# Fitting a minibinder to the BRCT domain of hsr-9

An arginine extends from a loop in the BRCT domain of *Caenorhabditis elegans* hsr-9, offering a positive charge beside a largely hydrophobic stretch of helix. This surface is the target of an 86-residue minibinder. The structures and binding effects described here come from computer prediction, and none has been measured.

Target sequence: IGKNIFTGKVFMLTSANRSNSASVPSMFKKKNLMNFITQNGGIVTEQLNSFQERYSNYEPLLISDTYYRTHKYLAALARGVPCVNNTWLQACGEQGKCVDYTDYVL

Starting binder: NQDYYLKKLSSKKKKELIKFIEKLASTKKEKKFLKKQIGNGKSVLTIIKKFRMFLLESYFESKSEKEQERIVRMLIKINKAIIKLN

The predicted pose of the binder on its target:
Amino acid sequence: IGKNIFTGKVFMLTSANRSNSASVPSMFKKKNLMNFITQNGGIVTEQLNSFQERYSNYEPLLISDTYYRTHKYLAALARGVPCVNNTWLQACGEQGKCVDYTDYVL
Amino acid sequence: NQDYYLKKLSSKKKKELIKFIEKLASTKKEKKFLKKQIGNGKSVLTIIKKFRMFLLESYFESKSEKEQERIVRMLIKINKAIIKLN
């Protein structure tokens, strides 16, 4: 069982993989990632303003399946919120801890 | 919440960040914007927040894909530097 490895962190999930080939459409499952985050002590928000308001003392992260300059991605960058590839969450699960995300930044 | 990482920096690290961003700015408009903000005696927090917003505005004003990508890379570099200095 995962511990509270995401305690103190707040996440927003985004997907830019709508136009990729048929070989990729099942790779990013937002609901499964939300469940993984919350089961491990993290908070998920659907509103960018929550990073600055309700969760201002939490470490913010935007999670995405690929690099794409969506409005959400750009807005996160302008707010100083790192965008991190969803494979980082997989690595955390495999290692049972919150690993460094630096190499996963999109 | 871009302030989460930025507000945790020491005064010394904030000064290092401003120097880094001054070197990062490459266009005349970017350099002029930063010089004005610094010259007005604004806090480091304010300078960085306004500069990131300036870059975002520049992104949406640009019609060049190459220029848009350059701006995104600048935003990424700024944010990575803030995290690394913590």
């Amino acid at each position: 069982i995962g511990k509270n490895i995401f305690t103190g962190k707040v996440f927003m999930l985004t997907s830019a993989n709508r136009s990729n080939s048929a070989s990729v459409p099942s790779m990013f499952k937002k609901k499964n990632l939300m469940n993984f985050i919350t089961q491990n002590g993290g908070i998920v928000t659907e509103q960018l303003n929550s990073f600055q308001e309700r969760y201002s003392n939490y470490e913010p992260l935007l999670i995405s399946d690929t690099y794409y300059r969506t409005h959400k991605y750009l807005a996160a960058l302008a707010r100083g919120v790192p965008c991190v590839n969803n494979t980082w969450l997989q690595a955390c699960g495999e290692q049972g801890k919150c690993v460094d995300y630096t190499d996963y930044v999109l | 919440n871009q302030d989460y990482y930025l507000k945790k920096l020491s005064s010394k690290k904030k000064k290092e960040l401003i120097k880094f961003i001054e070197k990062l700015a490459s266009t005349k408009k970017e350099k002029k914007f930063l010089k004005k903000q610094i010259g007005n005696g604004k806090s480091v927090l304010t300078i960085i927040k306004k500069f990131r917003m300036f870059l975002l505005e520049s992104y949406f004003e640009s019609k060049s894909e190459k220029e848009q990508e350059r701006i995104v890379r600048m935003l990424i570099k700024i944010n990575k530097a803030i995290i690394k200095l913590n």

In the starting model, the binder's Glu65 and Glu69 form salt bridges with that arginine, Arg69. Binder helices 4 and 5 cover the target's Leu74, Leu77 and Ala78, while Tyr4 and Tyr5 in helix 1 lie against the target segment from Asn57 to Pro60. Each step mutates the binder and compares it with the parent, the best design so far.

## The faces of helices 4 and 5

Step 1. Gln2→Ser with Ile83→Leu is expected to leave binding about as it is. Ser2, in the N-terminal loop, settles against target Gln52, which the glutamine only grazed. In helix 5, Leu83 keeps the isoleucine's contact with target Pro82 but loses Tyr101. The salt bridge from binder Glu65 and the hydrogen bond from Glu69 to target Tyr67 also disappear, at little apparent net cost. The parent stays.

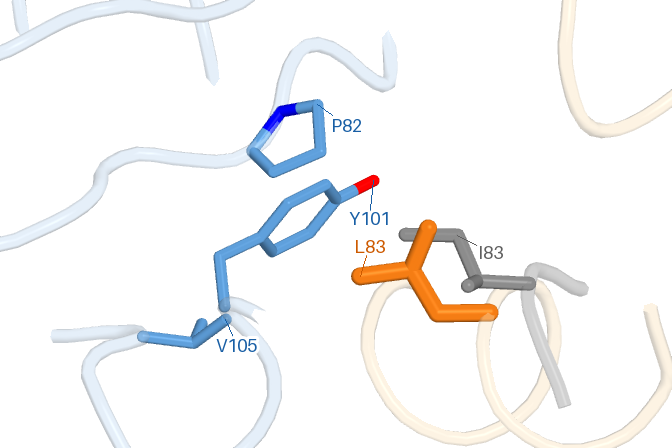
Ile83→Leu near target Pro82, Tyr101 and Val105, with the old side chain in gray, the new one in orange and target residues in blue. These views use one predicted model apiece and draw its polar contacts as dashes; some don't hold up in repeat predictions, and the text doesn't count them.

Step 2. With Leu56→Met and Phe60→Leu in helix 4, the binder is predicted to underperform the parent. Met56 covers target Leu74 and Ala78 just as the leucine did, but Leu60 lacks the phenyl ring's steady contact with Leu74. The shorter reach at position 60 is the likelier cause, although the pair is not separated. Neither is kept.

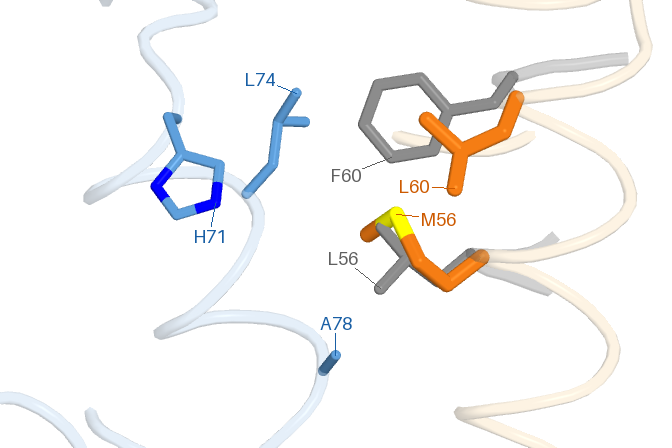
Leu56→Met and Phe60→Leu beside target His71, Leu74 and Ala78.

Step 3. For Asp3→Glu, Glu65→Lys and Ile83→Val, the predicted outcome is a loss of affinity. Position 3 remains on the fringe, near target Arg79. Lys65 replaces a salt-bridge partner of target Arg69 with a like charge, and the smaller Val83 withdraws from target Pro82 and only brushes Tyr101. Either change could contribute, and the set is dropped.

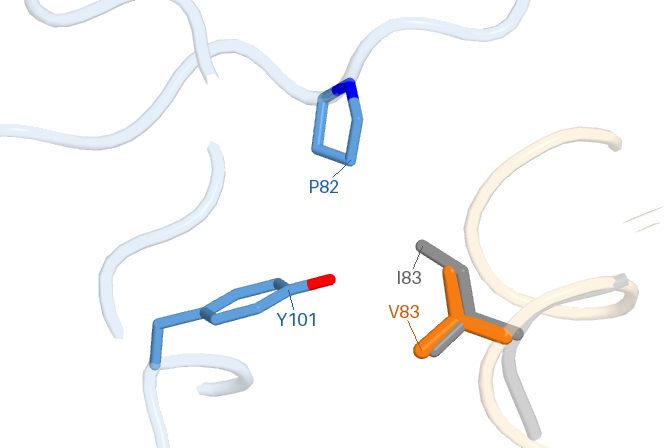
Ile83→Val with target Pro82 and Tyr101.

## The N-terminus and the target's Arg69

Step 4. In the variant with Gln2→Phe, Gln68→Gly and Glu69→Asn, the modelled interaction is greatly weakened. Phe2 moves onto target Gly80, Val81 and Pro82, the binder shifts, and its Tyr4 leaves target Asn57, Tyr58 and Glu59. In helix 5, Asn69 offers target Arg69 a hydrogen bond in place of a salt bridge, while Gly68 loses a faint contact and may loosen the helix. The parent is retained.

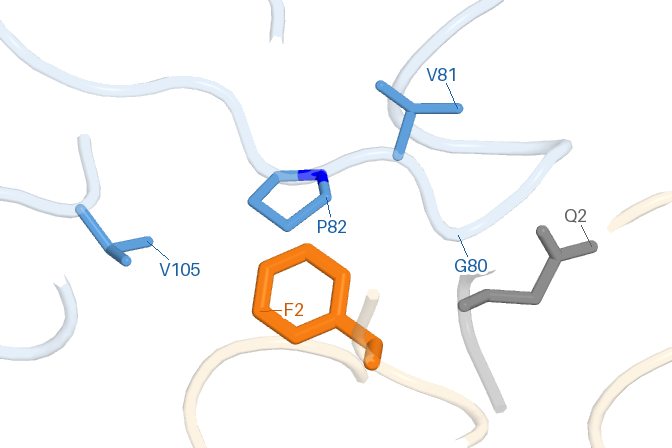
Gln2→Phe near target Gly80, Val81 and Pro82, with the old binder superimposed on the new pose.

Step 5. Gln2→Gly and Tyr5→Phe make the binder a better predicted partner for the target. Gly2 forms a backbone-to-backbone hydrogen bond with target Gln52, perhaps helped by glycine's flexibility. Phe5 gives up the tyrosine's hydrogen bonds to target Glu59, Tyr101 and the Pro60 backbone, yet its ring still rests against Glu59, Pro60 and Pro82. This suggests that the ring matters more than the hydroxyl. Elsewhere, binder Lys7 gains a hydrogen bond to the target Ser56 backbone and Glu65 loses its salt bridge. Both mutations enter the new parent.

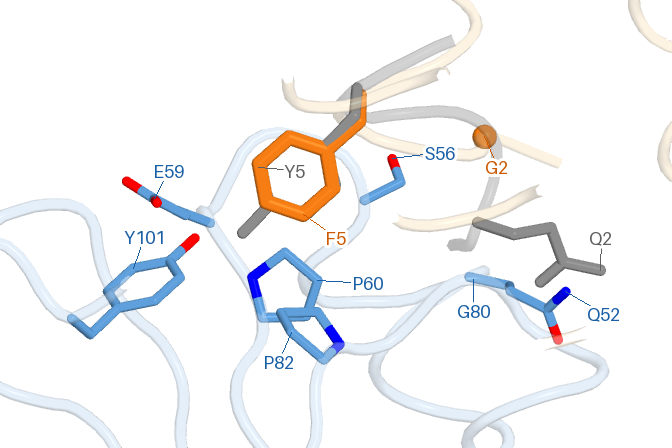
Tyr5→Phe and Gln2→Gly among target Gln52, Glu59, Pro60, Pro82 and Tyr101.

Step 6. Gly2→Leu with Glu69→Tyr is expected to weaken binding sharply. Leu2 abandons target Gln52 for Gly80 and Pro82, and Tyr69 finds no stable partner where the glutamate paired with target Arg69. As in step 4, the binder moves and Tyr4 is displaced. Both steps combine a bulky residue at position 2 with loss of the charge at 69, so the two effects cannot be untangled. The variant is discarded.

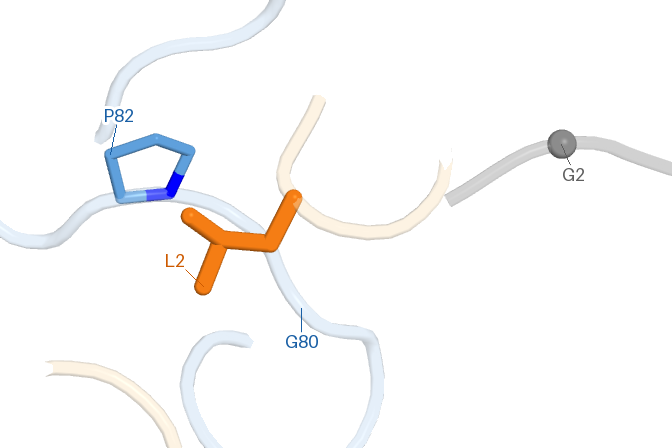
Gly2→Leu by target Gly80 and Pro82, with the old binder superimposed on the new pose.

## Around the target's Leu74

Step 7. Carrying Phe60→Tyr and Leu75→Met, the binder should track the parent closely in predicted affinity. Tyr60 preserves the ring's contacts with target His71 and Leu74 and adds a hydrogen bond to His71. Met75, in helix 5, takes over the leucine's place against target Leu77. An added hydrogen bond need not bring a net gain, since its partners must first give up water. The parent is unchanged.

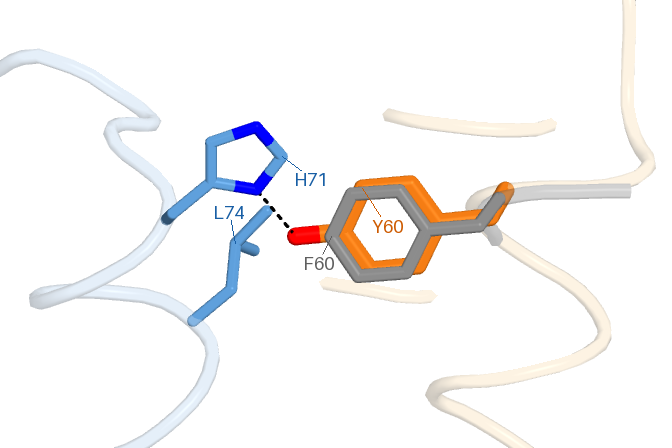
Phe60→Tyr next to target His71 and Leu74.

Step 8. For Asn1→Ala, Tyr59→Leu and Glu69→Leu, the prediction is a large loss of affinity. Ala1 moves from target Gln52 to Pro60 and Val81. Leu59, in helix 4, still meets target Leu74, but Leu69 cannot pair with target Arg69. Binder Lys7 also loses its hydrogen bonds, and Leu56 leaves Leu74. Removal of Glu69 recurs here with position 2 untouched, which strengthens the suspicion that its charge matters. None of these is kept.

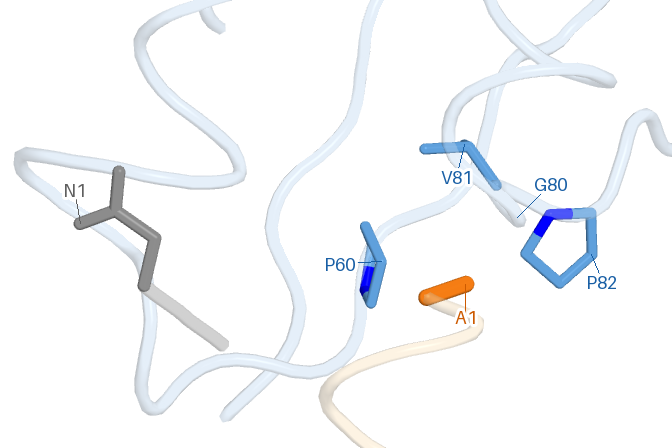
Asn1→Ala near target Pro60 and Val81, with the old binder superimposed on the new pose.

Step 9. In the Tyr4→Trp, Tyr59→Thr variant, the computed interaction is weakened. Trp4 spans the same target stretch as the tyrosine, Asn57 to Pro60, so its larger ring finds no new partner. Thr59 loses the tyrosine's contact with target Leu74. A short, β-branched residue is plausibly a poor way to reach out from this helix. The parent stands.

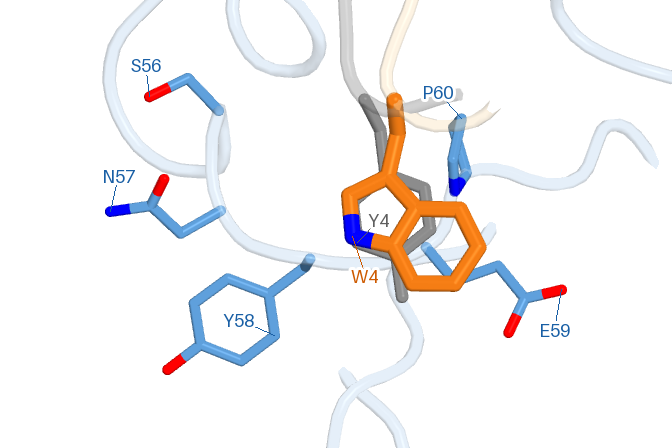
Tyr4→Trp along target Asn57, Tyr58, Glu59 and Pro60.

Step 10. Tyr4→Trp, Tyr59→Ile and Phe60→Glu make the binder much worse in predicted binding. Trp4 again keeps the tyrosine's contacts, and Ile59 does reach target Leu74. Glu60, however, loses the ring's hold on target His71 and Leu74. A carboxylate is poorly suited to covering a leucine, making it the leading suspect in this rejected set.

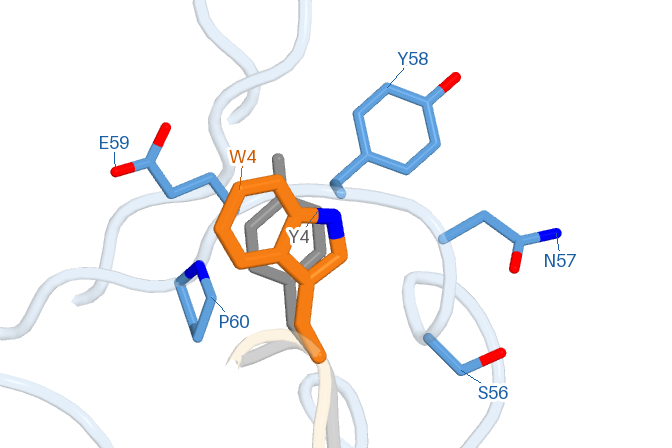
Tyr4→Trp beside the target segment from Ser56 to Pro60.

## The target's Ala78, Pro82 and Leu77

Step 11. Gly2→Ser with Arg52→Asp is expected to weaken binding greatly. Ser2 loses the backbone hydrogen bond to target Gln52. In helix 4, Asp52 still touches target Ala78 but cannot donate the arginine's hydrogen bond to its backbone. Binder Lys7 and Phe60 lose contacts too. Serine was tolerated at position 2 in step 1, which points toward the charge reversal, though it now displaces a glycine and may share the blame. Both are dropped.

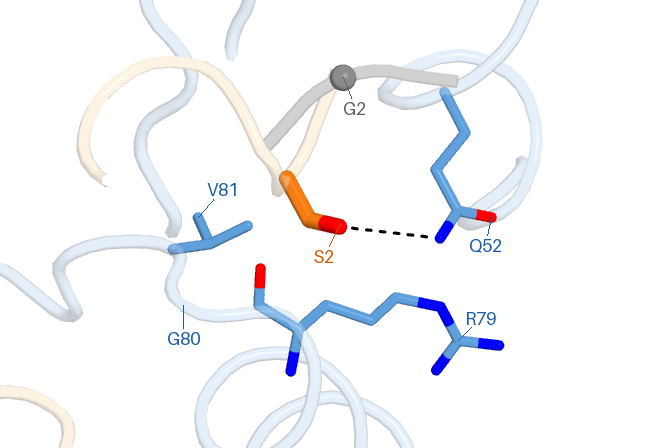
Gly2→Ser near target Gln52, Arg79, Gly80 and Val81, with the old binder superimposed on the new pose.

Step 12. With Phe5→Leu and Tyr59→Thr, the binder is predicted to fall short of the parent. Leu5 only skims target Pro82 and Tyr101, whereas the ring lay against Glu59, Pro60 and Pro82. Neighbouring Tyr4 loses much of its footing as well, suggesting that these aromatics seat helix 1 together. Thr59 again misses target Leu74, so the loss cannot be assigned to Leu5 alone. The parent remains.

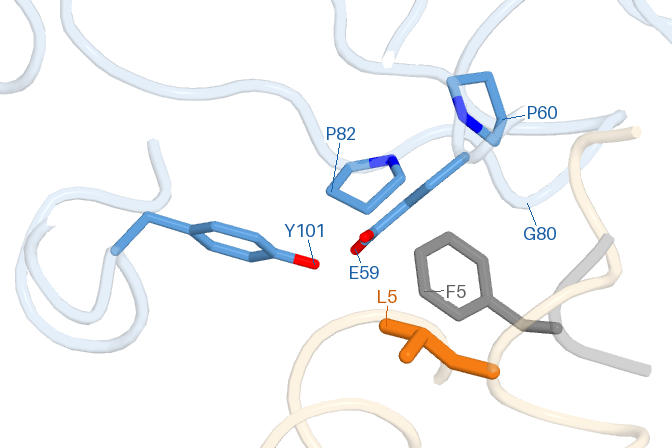
Phe5→Leu among target Glu59, Pro60, Pro82 and Tyr101.

Step 13. For Phe5→Leu, Leu75→Pro and Ile76→Phe, the predicted outcome is a steep loss of affinity. The variant cannot be placed reliably on the target, so its contacts offer no explanation. In the parent, Leu75 and Ile76 both rest on target Leu77. Proline lacks the amide hydrogen needed within a helix and may distort helix 5, on top of the ring lost at position 5. The set is discarded.

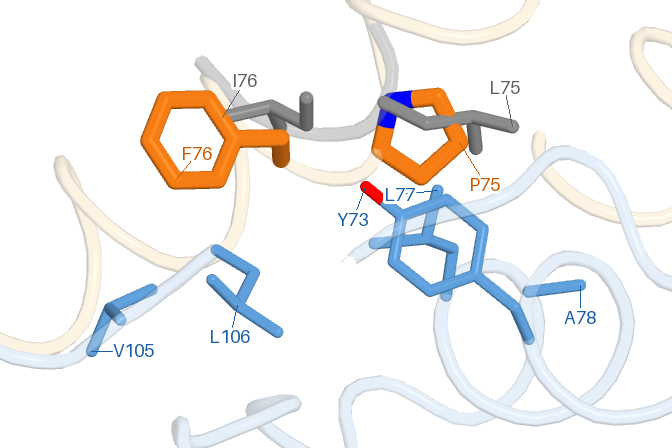
Ile76→Phe and Leu75→Pro near target Tyr73, Leu77 and Ala78, with the variant superimposed on the parent's pose.

Step 14. In the Tyr59→Met, Asn79→Gln variant, the modelled interaction is preserved. Methionine is long and flexible enough to maintain the contact with target Leu74. In helix 5, Gln79 trades the asparagine's hydrogen bond to the target Leu77 backbone for one to the Val81 backbone, and lies against Leu77 and Pro82. Either amide seems able to find a main-chain partner. With no clear gain, the parent stays.

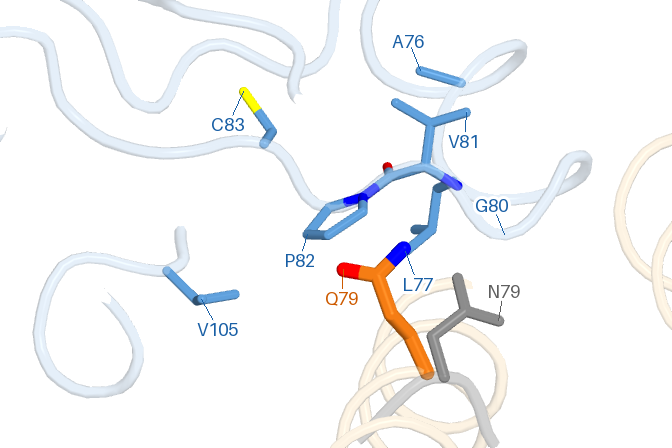
Asn79→Gln with target Leu77, Gly80, Val81 and Pro82.

Step 15. Glu65→Ala and Ile76→Thr make little difference to predicted binding. Binder Glu65 is only marginally in touch with target Arg69 in this parent, so alanine removes little. Thr76 merely grazes target Tyr73 and Leu77, suggesting that the isoleucine's closer contact with Leu77 is dispensable. Neither is adopted.

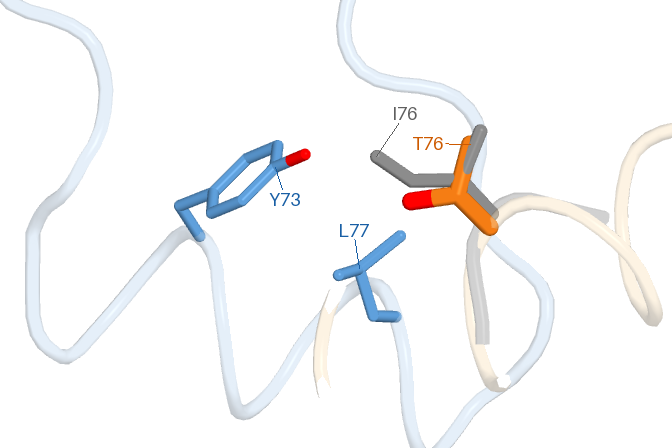
Ile76→Thr beside target Tyr73 and Leu77.

## Along the target helix from His71 to Arg79

Step 16. Met53→Phe, Phe60→Tyr and Ile83→Leu are together expected to improve binding. In helix 4, Met53 hardly reached target Ala78, whereas Phe53 lies against both Ala78 and Arg79. Tyr60 hydrogen-bonds to target His71, though it no longer rests on Leu74, and Leu83 maintains the contact with target Pro82. Binder Lys7 loses its hydrogen bonds. Tyr60 and Leu83 each appeared in a neutral step, so the new ring at 53 is the likeliest source of the gain, but it is never tried alone. All three pass into the new parent.

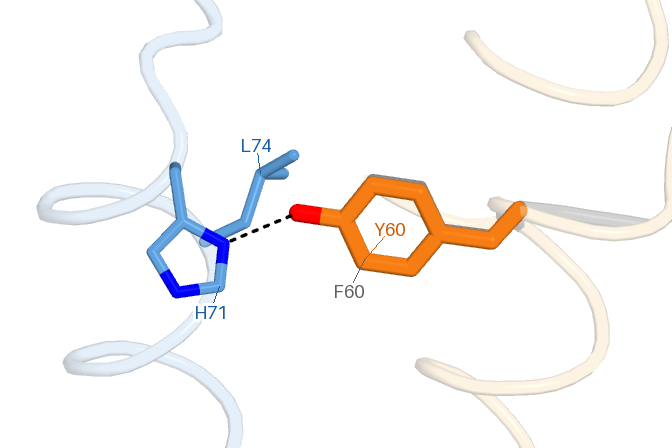
Phe60→Tyr with target His71 and Leu74.

Step 17. With Ile76→Glu and Asn86→Gln, the binder is predicted to keep pace with the parent. Glu76 retains contact with target Leu77 and adds a hydrogen bond to Tyr73, consistent with an edge position that accepts polar groups. The binder's terminal residue 86 has no lasting target contact in either form. The parent is kept.

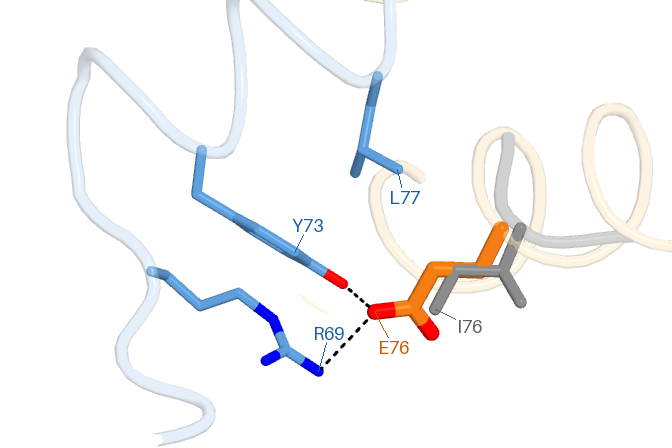
Ile76→Glu near target Arg69, Tyr73 and Leu77.

Step 18. For Lys7→Met and Leu56→Met, the prediction is essentially no change in affinity. Lys7, in helix 1, now only brushes target Ser56 and Asn57, and methionine lets that contact lapse. Met56 covers target Leu74 and Ala78 as the leucine does. Its tolerance here supports the inference that Leu60 caused the loss in step 2. The parent stays.

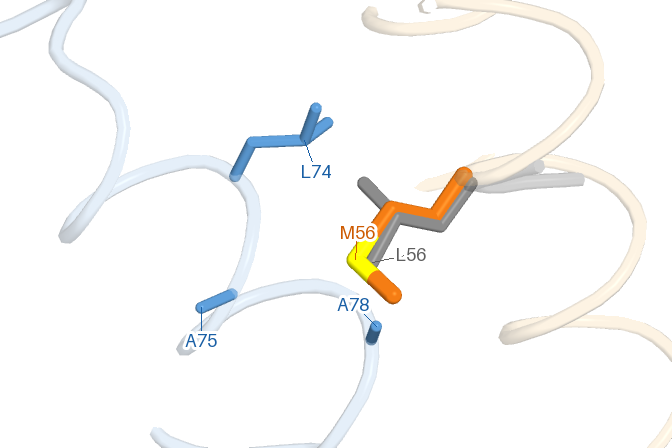
Leu56→Met against target Leu74 and Ala78.

## The whole interface

The best design is the parent from step 16, carrying Gln2→Gly, Tyr5→Phe, Met53→Phe, Phe60→Tyr and Ile83→Leu. It is predicted to bind far better than the starting design, with a confidently modelled interface.

Final binder: NGDYFLKKLSSKKKKELIKFIEKLASTKKEKKFLKKQIGNGKSVLTIIKKFRFFLLESYYESKSEKEQERIVRMLIKINKAILKLN

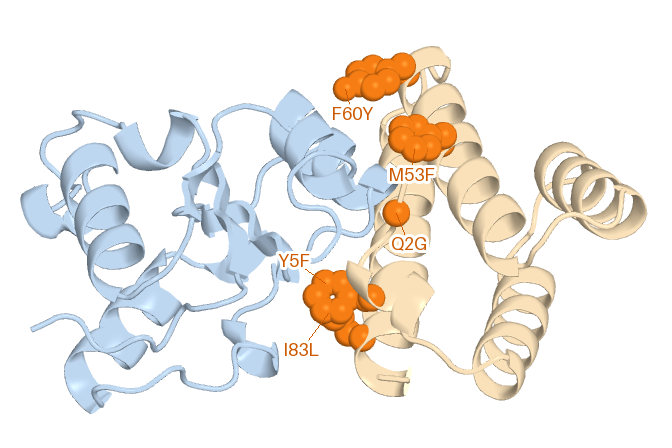
The final complex, with the target in pale blue, the binder in pale orange and side chains that differ from the start as orange spheres.

The predictions favor aromatic rings at binder positions 4 and 5, against the target's Asn57 to Pro60 segment and Pro82, preceded by a small residue at position 2. On helix 4, they favor Arg52 and Phe53 over target Ala78, leucine or methionine at 56, tyrosine or methionine at 59 to reach target Leu74, and an aromatic at 60 beside target His71. On helix 5, they favor leucine or methionine at 75 against target Leu77, an amide at 79 for the target backbone, and leucine or isoleucine at 83 against target Pro82. Binder positions 7, 76 and 86 look more permissive.

Binder Glu69 appears worth keeping: although its salt bridge to target Arg69 is not among the final model's main contacts, every variant replacing it is predicted to bind far worse. Since mutations always come in groups, such assignments remain inferences. With that caution, the predictions argue against bulk at position 2, acids at 52 or 60, lysine at 65, proline within helix 5, and smaller side chains that fall short of the target at 5, 59, 60 or 83.